Target, a helix-turn-helix protein from Rivularia sp. PCC 7116: MRNLDMKFKLREIREARGYTRQKLAEECKVSISTIQDYENDTRKQFARELLIRFCELLDCTPNDLFEITDNAKAA

Starting binder: SNLSKKEKKERKKETEKLEKKQMKLIKKLLKMQKKGASKAELMKVIKQQDAIGAQIGEIMGEPDEARYPKYVLAPLLNIIWALKQQ

Modelled complex:
Amino acid sequence: MRNLDMKFKLREIREARGYTRQKLAEECKVSISTIQDYENDTRKQFARELLIRFCELLDCTPNDLFEITDNAKAA
Amino acid sequence: SNLSKKEKKERKKETEKLEKKQMKLIKKLLKMQKKGASKAELMKVIKQQDAIGAQIGEIMGEPDEARYPKYVLAPLLNIIWALKQQ
Repeated sequence: MRNLDMKFKLREIREARGYTRQKLAEECKVSISTIQDYENDTRKQFARELLIRFCELLDCTPNDLFEITDNAKAA
Repeated sequence: SNLSKKEKKERKKETEKLEKKQMKLIKKLLKMQKKGASKAELMKVIKQQDAIGAQIGEIMGEPDEARYPKYVLAPLLNIIWALKQQ
């Protein structure tokens, strides 16, 4: 079976749109630490409504927020 | 926060069971979408998906919003986003 993985592209999109972590956190009414958790993929479960707010604020689609990667070359 | 090793194992077992149910529902949603199900039909199943997400949130001590693993959330968000464009 393929070694597929999925990660968030939130950092790349946020930076491309000129948002600081602080600004995004304030507009989403969450902590900067929460933004970092989503950017660094350090949680097992995630909130659907928060990701929708990211898409609305950053003018992107949910498909833009996720990247499928092949873990065969990871490390 | 102050969970023992046994309590963390029990929490993991319960959330894994619920995550399997979420996988079944997202597969159902994708099939329904492919067959052209109406917004109302899709939203009925999405509400079921969200109810399970709320249970996961409660088990994790995060009851304010429903919770989903990435492999469920990615296709779910795409379905919901498409419905918002209608």

All structures and binding changes came from a model's prediction of each variant's interface, not from measurement.

## Candidate 1

Swapping E65K and Y68F into the binder left predicted binding about unchanged. In the loop, K65 still lay against target A47 but gave up the salt bridge to R53. F68 kept tyrosine's backbone hydrogen bond to target F46 and its contact with R48, suggesting that the hydroxyl mattered little. The starting design was retained.

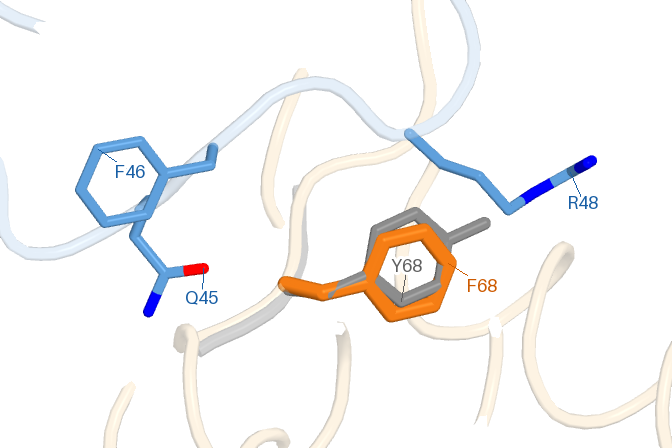
Y68F near target Q45, F46 and R48, with the old side chain gray, the new one orange and target residues blue. Each close-up shows one of several predicted models, with close polar atoms joined by dashes; the text follows the consensus of the predictions, so the two can differ.

## Candidate 2

E19F with W81V was disfavored by the calculation. E19, in helix 1, had hydrogen-bonded to target Q45, while W81, in helix 3, had covered target C55, E56 and P62. Phenylalanine cannot make that bond and valine is much smaller than tryptophan, but no reliable complex emerged to show which mattered.

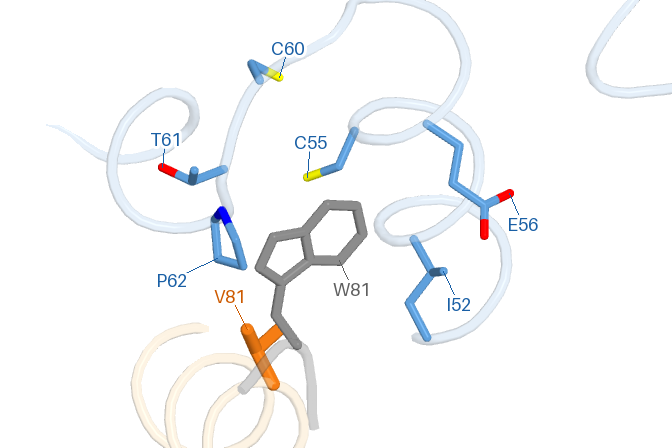
W81V beside target C55, E56 and P62.

## Candidate 3

E19Y and K70M made no appreciable difference to predicted binding and were not kept. Y19 preserved the hydrogen bond to target Q45. In helix 3, M70 lost lysine's salt bridge to target D41 and hydrogen bond to the M6 backbone. Its nonpolar contacts with target M6, F46 and F66 may have compensated.

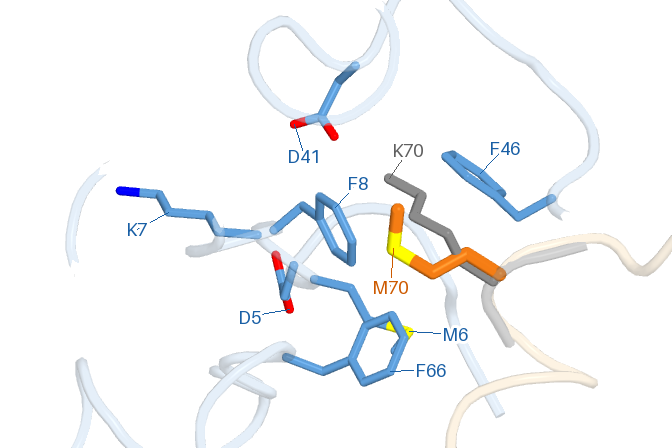
K70M among target M6, D41, F46 and F66.

## Candidate 4

Paired with L76A, E19Y was predicted to weaken binding. The binder could not be placed with confidence, so the new contacts were unknown. Since Y19 had been tolerated in candidate 3, suspicion fell on the helix 3 alanine, which replaced a leucine resting against target R48.

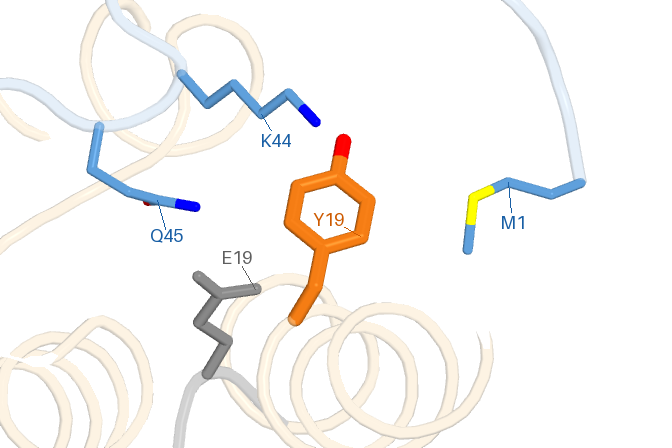
E19Y near target K44 and Q45.

## Candidate 5

The calculation was indifferent to R67M with L76V, and the starting design stayed. In the loop, M67 removed a positive charge near target R43 while keeping contact with Q45, F46 and A47. V76 only grazed target R48, so a gain at one site could have masked a loss at the other.

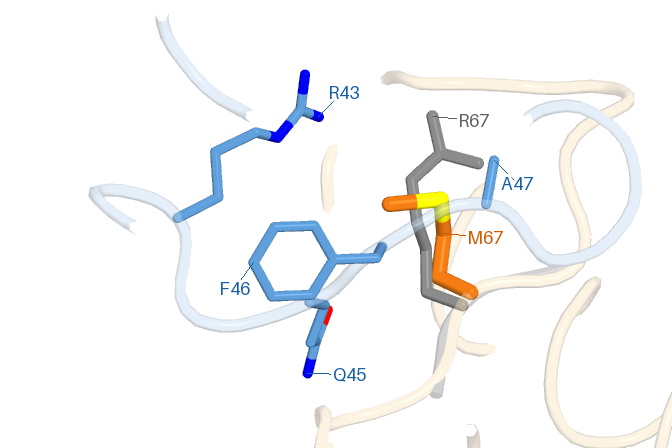
R67M beside target R43, Q45, F46 and A47.

## Candidate 6

K12E and R67F were predicted to strengthen binding, and both were carried forward. In helix 1, E12 formed a salt bridge with target K44, where lysine had made no lasting contact. F67 lay along target Q45, F46 and A47 without arginine's like charge near R43. Both swaps plausibly suited this positively charged loop, although binder E62 lost its salt bridge to target R43.

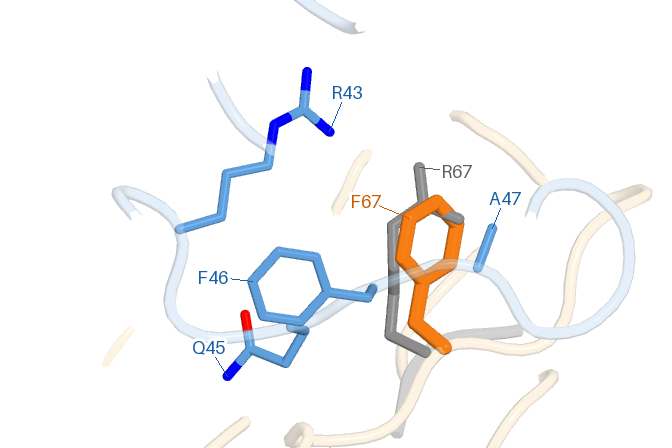
R67F with target R43, Q45, F46 and A47.

## Candidate 7

The calculation disfavored Y68L, K70Y and L73I relative to the best design so far. L68 kept its backbone bond, and I73, in helix 3, added contact with target F66. However, Y70 lost lysine's polar links to target M6 and D41, and binder F67 slipped off target F46 and A47. A less well seated loop may have contributed.

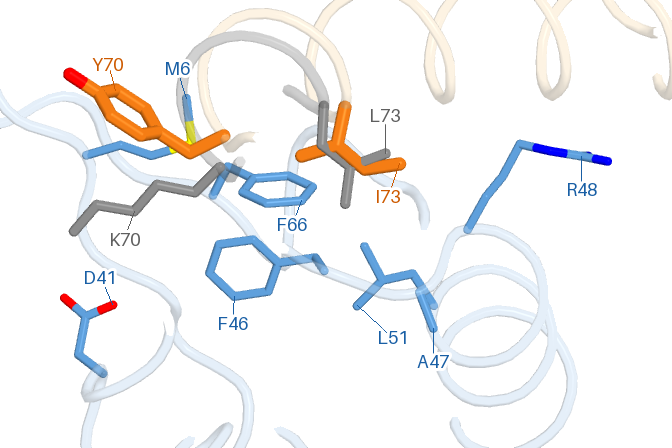
K70Y and L73I among target M6, D41, F46, L51 and F66.

## Candidate 8

Predicted binding weakened with E12S and L73R. Serine gave up the salt bridge to target K44. R73 gained one with target D41, but brought a charge among the nonpolar F8, F46, L51 and F66, while binder K70 lost its hydrogen bond to target M6. The new ion pair may not have repaid those costs.

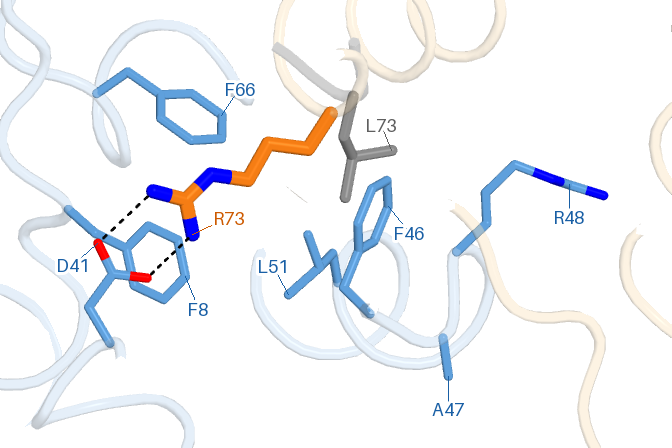
L73R among target F8, D41, F46, L51 and F66.

## Candidate 9

E12I, P75D and L76M were disfavored by the calculation. In helix 3, position 75 stayed clear of the target, and M76 made fuller contact with target R48 than leucine had. Possible costs were the lost salt bridge from position 12 to target K44, or an effect of aspartate on the binder's own helix.

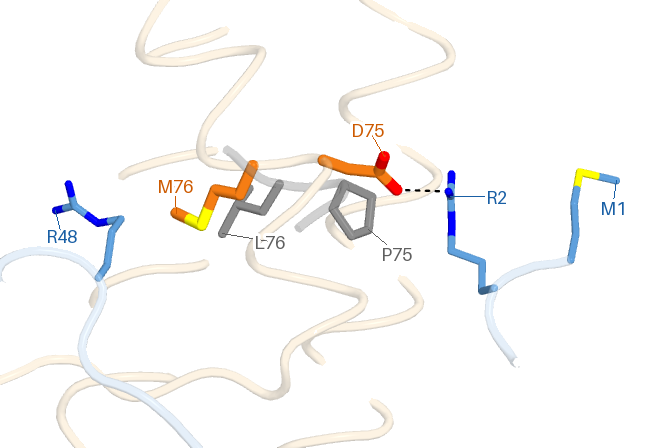
L76M and P75D with target M1, R2 and R48.

## Candidate 10

The calculation favored A66I, L73M and K84R, making this the best design so far. In the loop, I66 kept alanine's backbone bond to target R48. Flexible M73 retained leucine's contacts and also reached target F66, while R84, late in helix 3, formed a salt bridge with target E56. No swap could be credited alone. Binder E12 lost its bridge to target K44, so that pairing appeared dispensable.

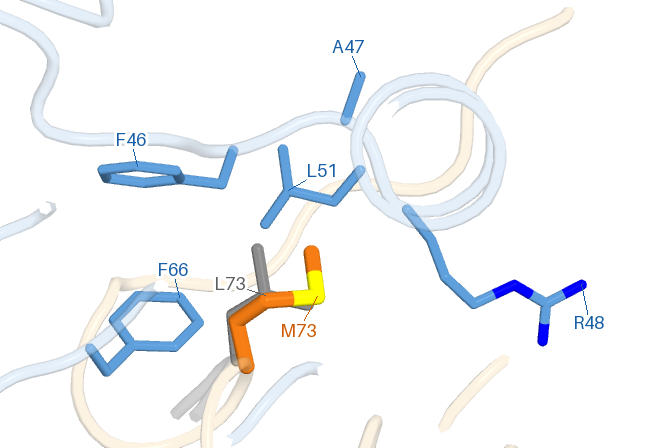
L73M beside target F46, R48, L51 and F66.

## Candidate 11

M73E and A74E were predicted to weaken binding sharply. These helix 3 neighbors had together covered target M6, F46, R48, L51 and F66. No dependable arrangement was found for the variant, probably because burying carboxylates on a largely hydrophobic surface is costly.

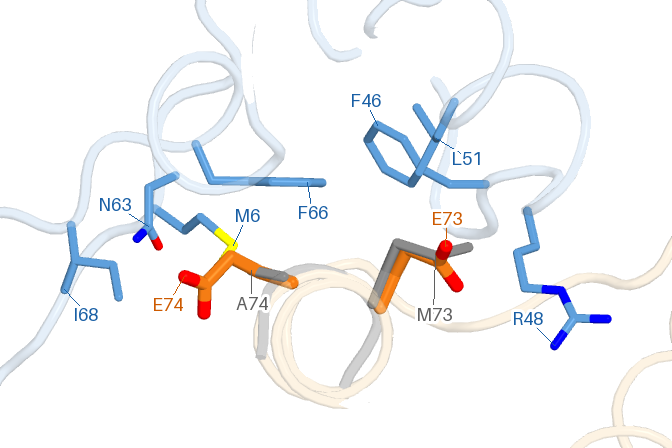
M73E and A74E with target M6, F46, L51 and F66.

## Candidate 12

F67S, M73F and A74M were strongly disfavored by the calculation, which left the binder's placement uncertain. Serine removed the ring that had lain along target Q45, F46 and A47. The bulkier residues at 73 and 74 may also have crowded the target surface around M6, F46 and F66.

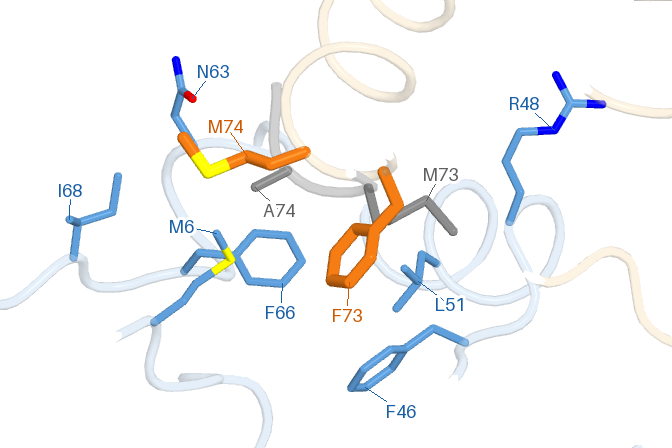
M73F and A74M near target M6, F46, L51 and F66.

## Candidate 13

With E65W and F67H, predicted binding fell steeply. W65 spread over target V30, A47, E49 and L50, where glutamate had only brushed A47, and H67 kept phenylalanine's partners. The contacts did not explain the drop, and touching more of the target was evidently not enough.

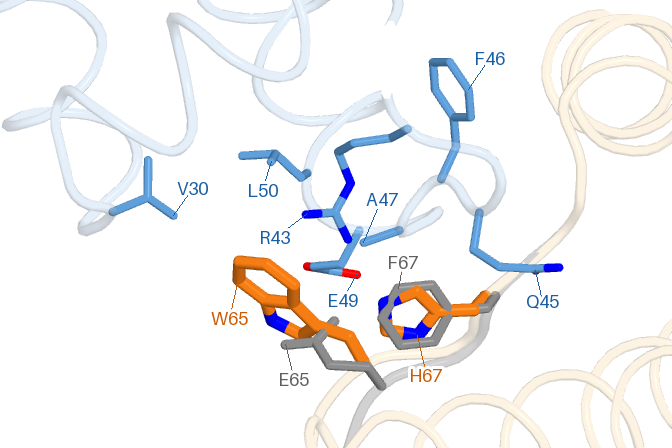
F67H and E65W beside target V30, Q45, F46, A47, E49 and L50.

## Candidate 14

M60I and P75Q were favored by the calculation and joined the best design so far. In helix 2, I60 gave up methionine's contact with target Q45, and neither new residue steadily touched the target. The benefit may have been internal: proline lacks a backbone amide hydrogen, so glutamine could have steadied helix 3. That remained a guess, since candidate 9 had also removed this proline and was disfavored.

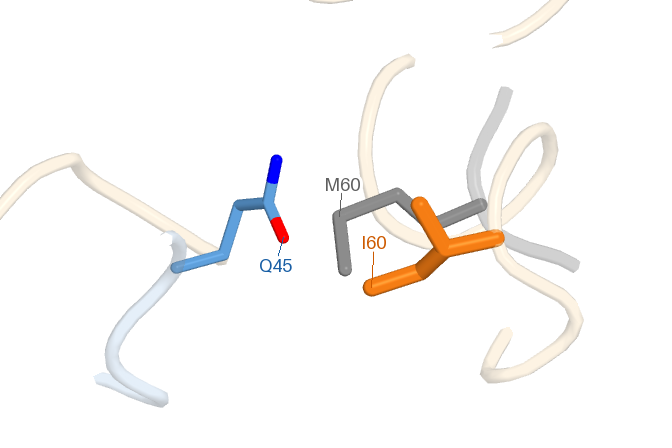
M60I near target Q45.

## Candidate 15

T15V, E62N and K70M together were predicted to weaken binding greatly. In helix 1, V15 skimmed target Q45 as threonine had, while N62, in the loop, lost a marginal contact with target R43. M70 again shed the polar links to target M6 and D41. Because candidate 3 had tolerated that loss, the other swaps or the combination seemed likelier causes.

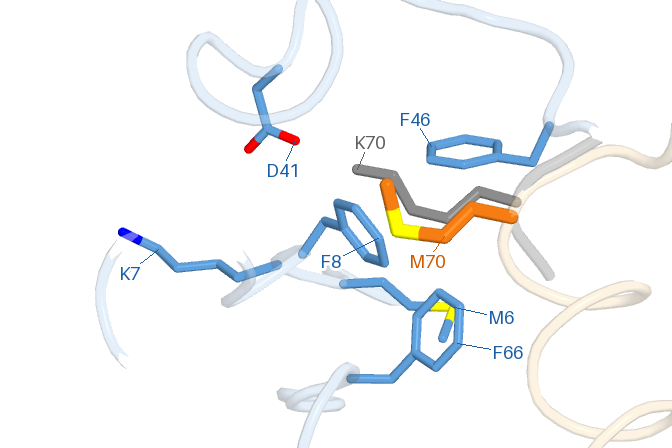
K70M with target M6, D41, F46 and F66.

## Candidate 16

T15L with K70P was disfavored by the calculation. L15 made no lasting target contact. P70 still touched target M6 and F46 but lost F66 and lysine's polar bonds. Binder Y71 and A74 also came away from target M6, suggesting that proline had shifted the start of helix 3.

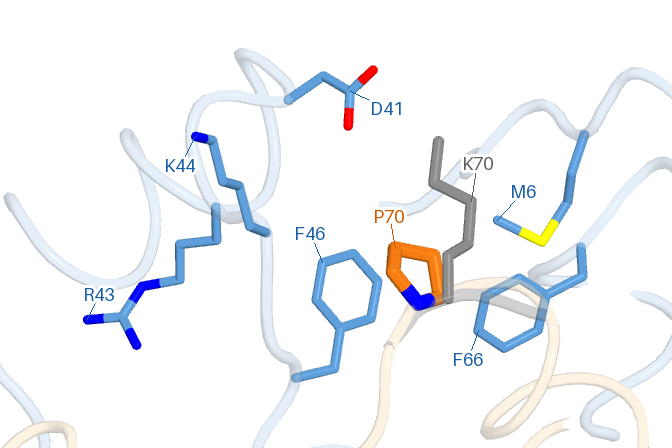
K70P beside target M6, D41, F46 and F66.

## Candidate 17

A large loss of binding was predicted for Y71K with M73E. In helix 3, Y71 had rested on target M6, and M73 on target F46, A47, R48 and L51. As in candidate 11, which shared M73E, no trustworthy complex resulted, consistent with this patch accepting buried charge poorly.

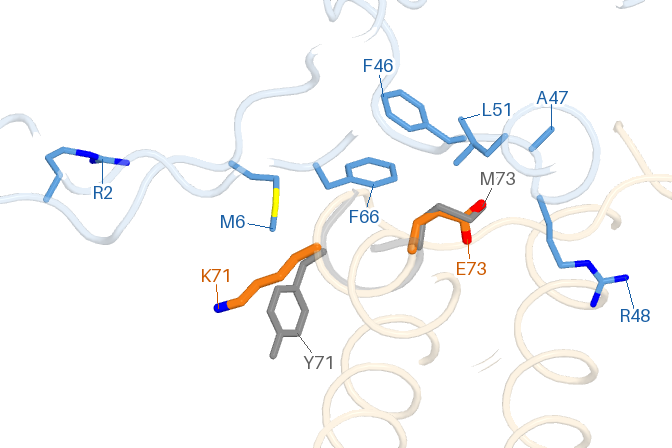
M73E and Y71K with target M6, F46, R48 and L51.

## Candidate 18

M43E, A54L and K70M left predicted binding essentially level and were not adopted. Binder positions 43 and 54, in helix 2, had no steady target contact before or after. M70 kept lysine's packing against target M6, F46 and F66, again suggesting that the polar bonds here were not essential.

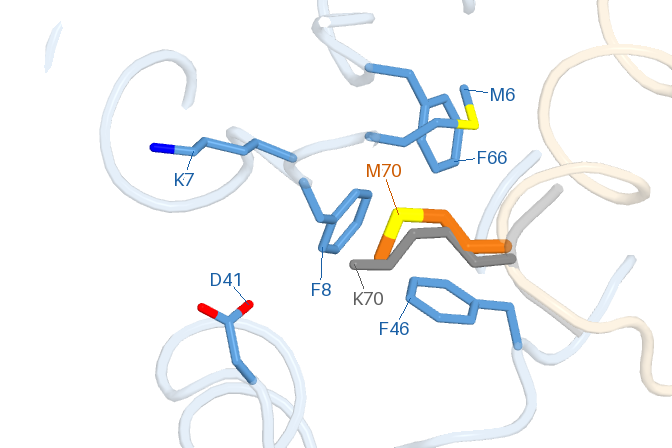
K70M near target M6, F8, D41, F46 and F66.

## Candidate 19

The calculation heavily disfavored E19Q with I80F. Q19 kept the hydrogen bond to target Q45, and F80, in helix 3, brushed target R48 as lightly as isoleucine had. These contacts offered no explanation.

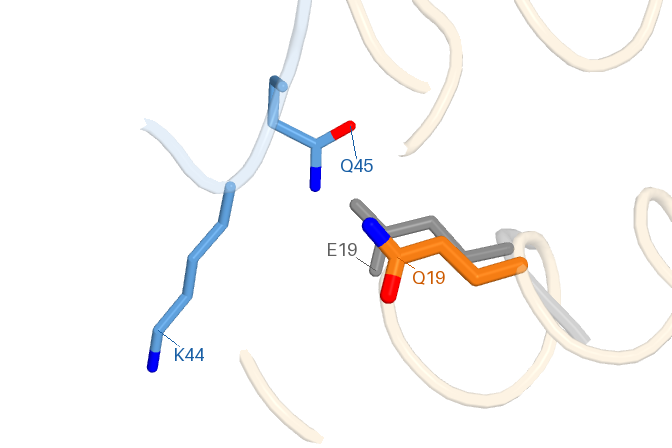
E19Q beside target K44 and Q45.

## Overall best

Candidate 14 was the best overall, carrying K12E, M60I, A66I, R67F, L73M, P75Q and K84R. Its interface was modelled with confidence, and it was predicted to bind far more strongly than the starting design.

Final binder: SNLSKKEKKEREKETEKLEKKQMKLIKKLLKMQKKGASKAELMKVIKQQDAIGAQIGEIIGEPDEIFYPKYVMAQLLNIIWALRQQ

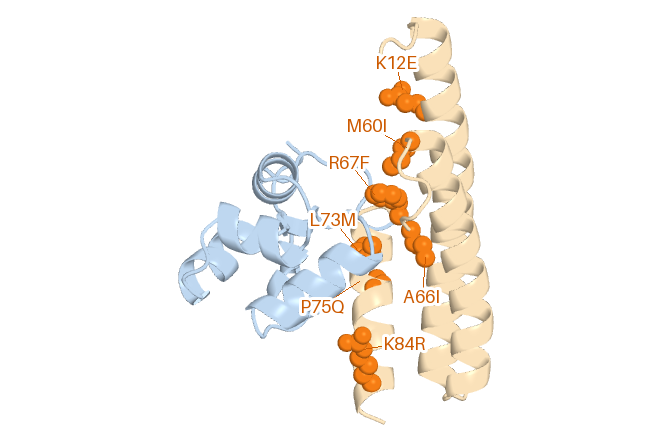
The whole final complex, with the target pale blue, the binder pale orange and side chains that differ from the start as orange spheres.

## What the predictions favored

The favored designs laid a largely nonpolar face of helix 3 across the target. Binder K70, Y71 and A74 gathered around target M6, M73 covered target F46 and L51, and L77 and W81 met target I52 and P62. Position 70 accepted a long, flexible lysine or methionine. Leucine or methionine suited 73, alongside a small alanine at 74 and a large tryptophan at 81.

In the preceding loop, binder positions 66 and 68 made backbone hydrogen bonds to target R48 and F46, respectively, and tolerated some change of side chain. Between them, the preferred designs had an uncharged, hydrophobic phenylalanine at 67. Polar pairs completed the interface: binder E19 and N78 hydrogen-bonded to target Q45 and N63, and binder D50, K70 and R84 formed salt bridges with target R48, D41 and E56.

The predictions argued against charge at binder positions 71, 73 and 74, extra bulk at 73 and 74, proline or tyrosine at 70, serine or histidine at 67, and cutting back to alanine at 76 or valine at 81. Every swap was tried alongside others, so the recurring patterns were the firmest guides, especially keeping position 73 nonpolar.